# Nanobody substitutions against a trypsin-like peptidase domain

The target is a trypsin-like peptidase domain-containing protein from Gammaproteobacteria.

Target sequence: IGRAAPAVVNVYNRGLNTNSHNQLEIRTLGSGVIMDQRGYIITNKHVINDADQIIVALQDGRVFEALLVGSDSLTDLAVLKINATGGLPTSPIN

Starting nanobody, numbered sequentially: QVQLVESGGGLVQAGGSLRLSCAASGSIHPFFLMGWYRQAPGKQRELVAAILLSGRIKYADSVKGRFTLSRDNAKNTVYLQMNSLKPEDTAVYYCNVDDLRNYWGQGTQVTVSS

Every structure here is computed rather than measured, and each effect rests on how a predictive model rates the interface.

## The binder's loops along the target's strands

What happens when the binder takes F32→Y in CDR1 and L100→G in CDR3? The pair is predicted to weaken binding greatly. In the starting design, both original side chains rest against target I55 and V63, and F32 also reaches target F64 and E65. The variant cannot be placed reliably. Glycine removes a nonpolar side chain and tyrosine adds a polar hydroxyl, so either could disturb this patch.

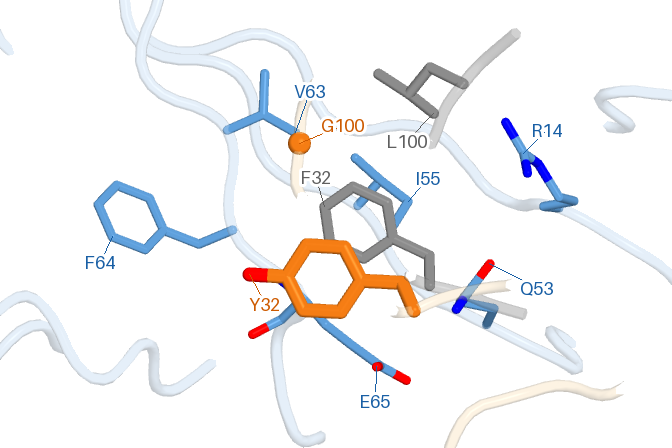
F32→Y and L100→G near target I55, V63 and F64, with old side chains in gray, new ones in orange and target residues in blue. Here and below, any dashes link polar atoms that lie close in one sampled model; a bond that most other predictions lack is treated as absent in the text.

How does the starting design respond to S54→R in CDR2 with N102→S in CDR3? The result is a large predicted loss. Binder S54 has a backbone hydrogen bond with target E65, while binder N102 only grazes target N22, Q23 and L24. Arginine might seem a natural partner for that glutamate, but no dependable complex emerges, and the two effects cannot be separated.

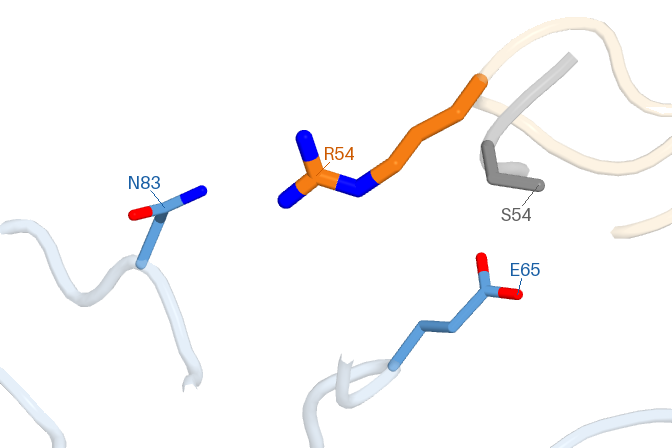
S54→R, overlaid on the earlier pose, near target E65 and N83.

What about two substitutions within CDR1, H29→N and F32→L? Together they are predicted to strengthen binding, and the variant becomes the running best. Where H29 had no stable contact, N29 hydrogen bonds to the backbone of target G61 and V63 and lies against target R62 and V63. An amide suits exposed backbone because it can both donate and accept hydrogen bonds. The smaller L32 keeps the backbone hydrogen bond to target Q53 and the packing against I55 and V63.

The pose also shifts: binder Y37 and R45 lose hydrogen bonds to target L16 and T18, while binder Q44 gains one to target H21. Neither substitution can take the credit alone.

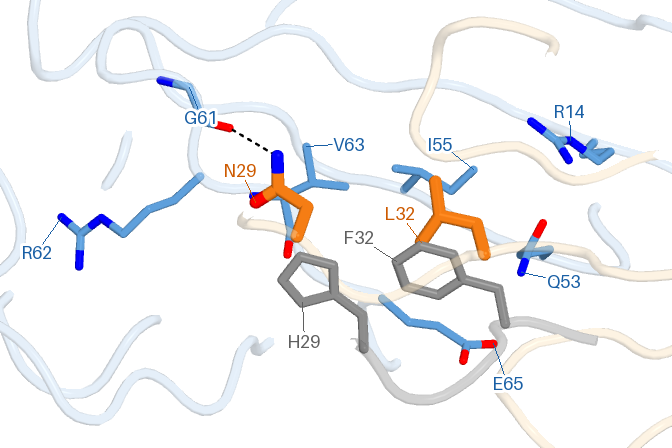
H29→N and F32→L beside target Q53, I55, G61, R62 and V63.

With those in place, what follows from N29→S and L33→F in CDR1? This combination is predicted to be very damaging, and its binding geometry is uncertain. Serine may be too short to reach the target backbone at G61 and V63 as asparagine does. Alternatively, phenylalanine may not fit where binder L33 lightly brushes target R14 and L24.

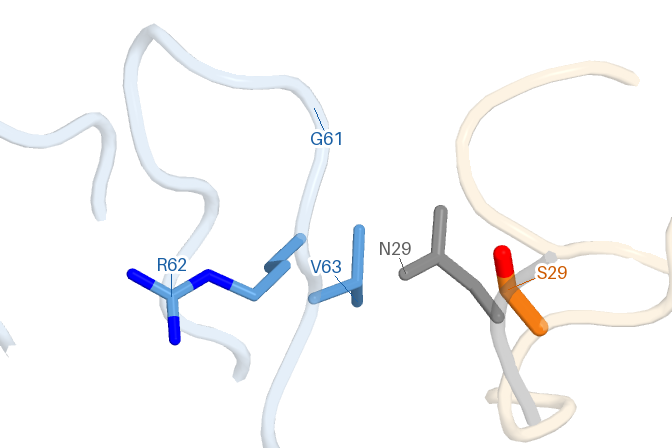
N29→S, superimposed on the earlier pose, with target G61, R62 and V63.

Suppose L33→F comes with L100→F in CDR3 instead? Binding is predicted to weaken severely. Binder L100 nestles against target Y12, I55 and V63, and the variant has no trustworthy placement. A rigid ring may fit that patch less well than a branched chain, although L33→F, common to this trial and the previous one, could account for both losses.

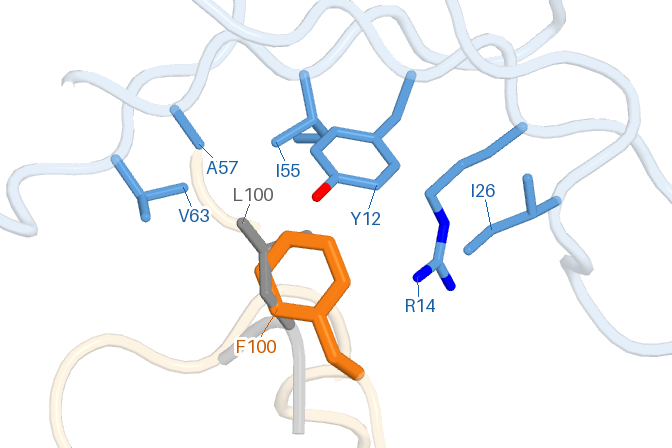
L100→F among target Y12, I55, A57 and V63.

## CDR2 near target L16 and D52

What do R56→E and K58→I do in CDR2? They bring a large predicted loss. Both original residues lean on target L16, and R56 forms a salt bridge with target D52. Putting a negative charge beside that aspartate is a plausible cause, but with no reliable structure for the variant and two changes at once, this remains an inference.

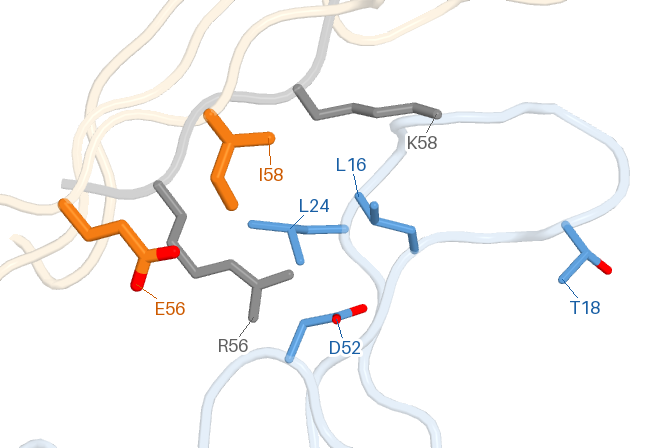
R56→E and K58→I near target L16, T18 and D52.

And the residue between them, with I57→M alone? This substitution is predicted to be advantageous and joins the running best. I57 has no persistent contact, and M57 only skims target L16. Elsewhere, binder Q44 loses its contacts with target H21, and binder E46 its hydrogen bond to target N22. These changes do not explain the gain.

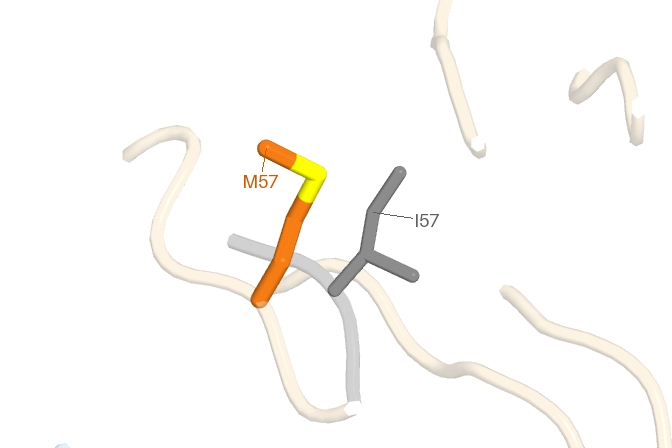
I57→M, with no target residue close enough to be drawn.

## The surface around target V63

How does the binder fare with L33→E in CDR1 and D99→Y in CDR3? Binding is predicted to weaken sharply. In the running best, L33 sits against target L24, and D99 scarcely meets target V63. The variant finds no convincing pose. Burying a carboxylate beside leucine could be costly, as could replacing a small acidic residue with a bulky ring.

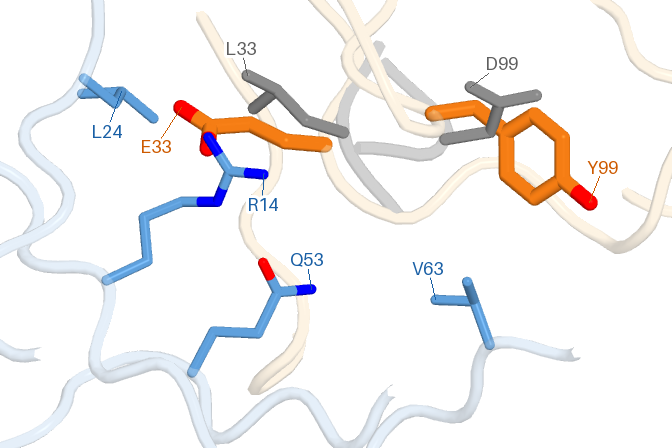
L33→E and D99→Y, overlaid on the earlier pose, near target R14, L24 and V63.

What does L100→Y do by itself? It is predicted to be very damaging. Leucine touches target Y12, I55 and V63, whereas tyrosine keeps only V63. Binder L52 also loses its packing against target L16 and D52, though binder L53 gains a backbone hydrogen bond with target E65. The larger side chain thus engages less of the patch, which suggests that a compact aliphatic shape fits better here.

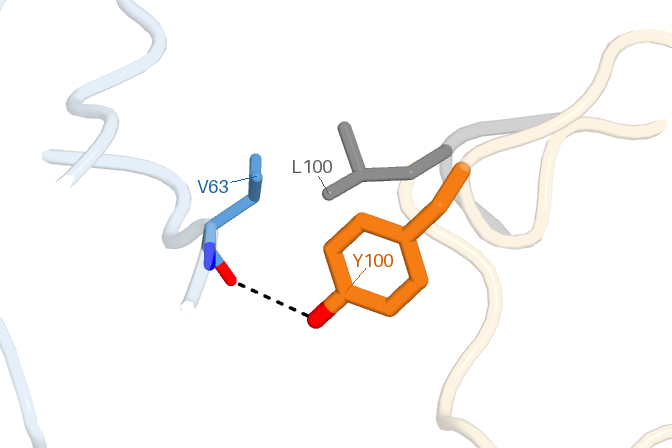
L100→Y beside target V63, with the old binder laid onto the new pose.

What comes of restoring phenylalanine in CDR1 with L32→F, alongside S54→G in CDR2? A large predicted loss follows. Binder L32 lies against target I55, V63 and E65 and hydrogen bonds through its backbone to target Q53, while binder S54 now hardly reaches E65. The variant's orientation is unresolved. The ring may no longer suit the shifted pose, or glycine may make CDR2 too flexible.

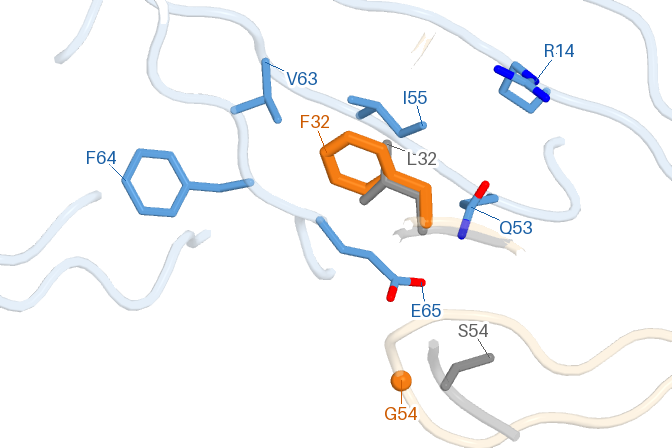
L32→F and S54→G near target Q53, I55, V63 and E65.

What if P30→V in CDR1 accompanies L100→Y? The predicted loss against the running best is again large. Binder P30 makes only glancing contact with target V63, and this variant cannot be positioned with confidence. Losing the fit of binder L100 may be explanation enough, so the trial says little about valine except that it offers no rescue.

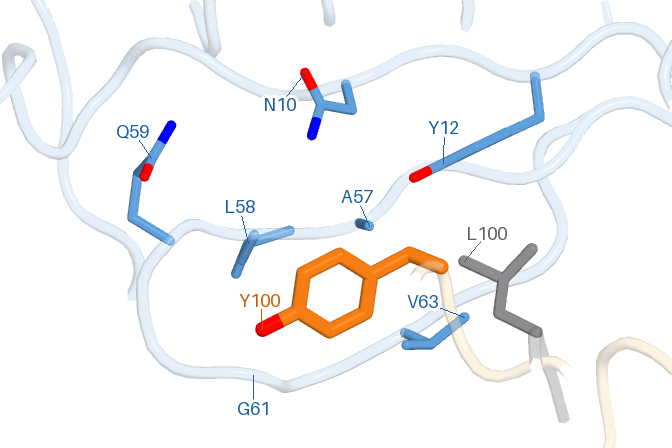
L100→Y near target Y12, A57 and V63.

## Target E65, R14 and the L16 loop

Where do the neighboring CDR2 substitutions L53→M and S54→G lead? They are predicted to weaken binding greatly. Binder L53 rests on target E65, with binder S54 at the edge of that contact, and the variant yields no dependable complex. Both replacements add flexibility, which could unsettle the loop. S54→G has now appeared in two losses, but never alone.

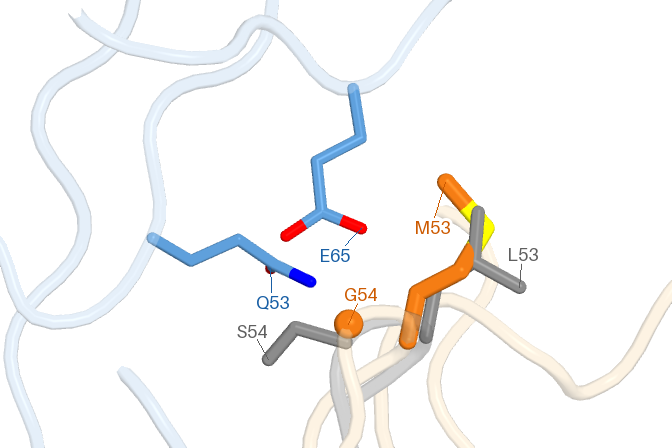
L53→M and S54→G beside target Q53 and E65.

How does the running best respond to K58→W in CDR2? The substitution is predicted to be highly damaging. Lysine only brushes target L16 and N17, so there is little contact to lose, and the tryptophan variant has no reliable placement. The contacts leave this result unexplained.

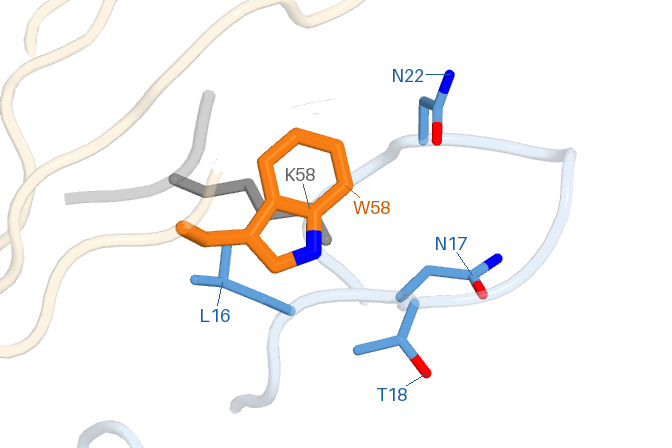
K58→W near target L16, N17 and T18.

What is the effect of S54→N in CDR2 with D98→Y in CDR3? The pair gives a large predicted loss. Binder S54 is peripheral to target E65, but binder D98 forms a salt bridge with target R14, which neutral tyrosine cannot replace. Losing that charge pair is a likely cause, although the variant's geometry is uncertain and S54→N may contribute.

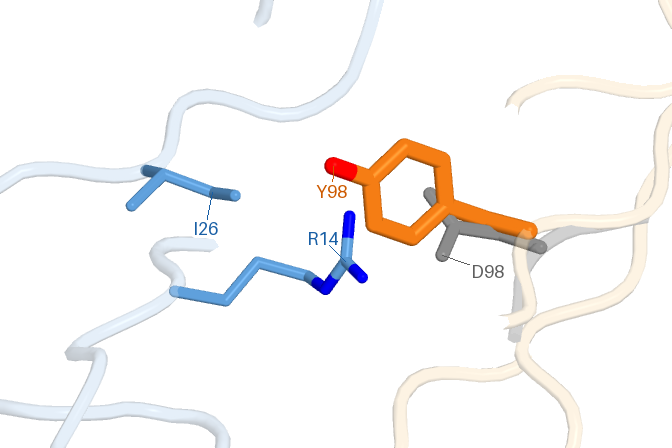
D98→Y, overlaid on the earlier pose, near target R14 and I26.

And if CDR2 takes L52→D? Binding is predicted to weaken sharply. Binder L52 spans target L16, D52 and Q53, whereas the new aspartate keeps only L16. Binder R56 also loses its packing against target D52. The shorter side chain covers less surface, and its charge probably repels the target's aspartate.

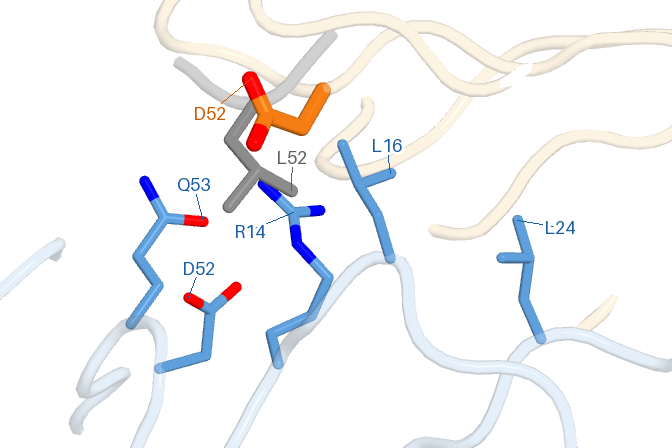
Binder L52→D among target L16, D52 and Q53.

What happens when I28→T in CDR1 is paired with K58→W in CDR2? The result is a predicted gain, and both enter the running best. Where lysine only skimmed the target loop, W58 lies against target L16, T18 and L24, and binder L33 gains contact with target R14. Binder position 28 makes no lasting contact as either isoleucine or threonine.

A broad ring can suit two leucines, yet K58→W alone gave a large predicted loss. The gain therefore belongs to the pair, and the contacts do not reveal how T28 changes the outcome.

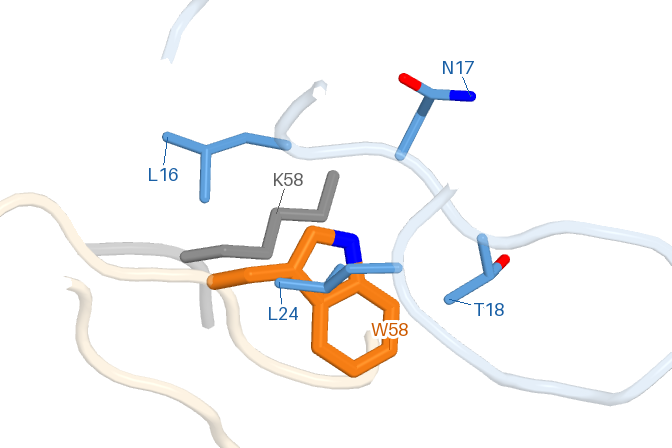
K58→W beside target L16, T18 and L24.

## The whole interface

The best design overall carries I28→T, H29→N, F32→L, I57→M and K58→W. It is predicted to bind far more strongly than the starting nanobody, with a confidently modelled interface.

Final sequence: QVQLVESGGGLVQAGGSLRLSCAASGSTNPFLLMGWYRQAPGKQRELVAAILLSGRMWYADSVKGRFTLSRDNAKNTVYLQMNSLKPEDTAVYYCNVDDLRNYWGQGTQVTVSS

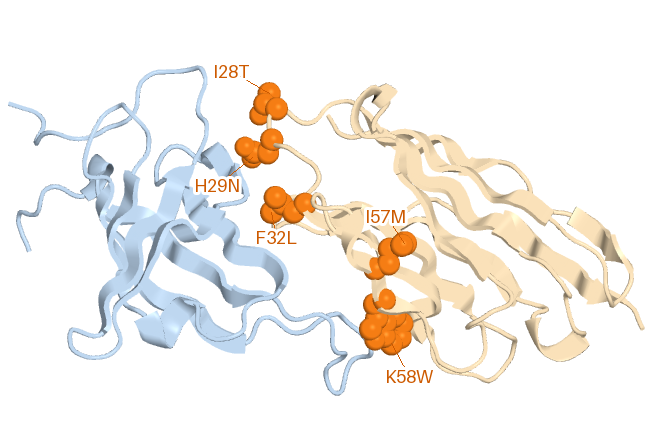
The final complex, with the target in pale blue, the binder in pale orange and the side chains that differ from the start as orange spheres.

What, then, does this target want from a binder? On the strand patch around target I55 and V63, the predictions favor compact aliphatic side chains, with leucine at binder positions 32 and 100. Beside them, binder N29 supplies an amide for the backbone of target G61 and V63, though its benefit is seen only together with L32.

Around target L16 and L24, they favor nonpolar cover from binder L33, L47, A50 and L52, with W58 only in the company of T28. M57 also helps, for no evident reason. Two charge pairs are retained, binder R56 with target D52 and binder D98 with target R14. Binder L53 rests on target E65, and framework residues Y37 and R45 hydrogen bond with target N22.

The clearest things to avoid, each predicted to be very damaging by itself, are tyrosine at binder position 100, aspartate at 52, and tryptophan at 58 without T28. The predictions also disfavor variants that remove either salt bridge, put a ring or an acid at binder position 33, or replace binder S54, but those substitutions always come with another, so their individual costs remain uncertain.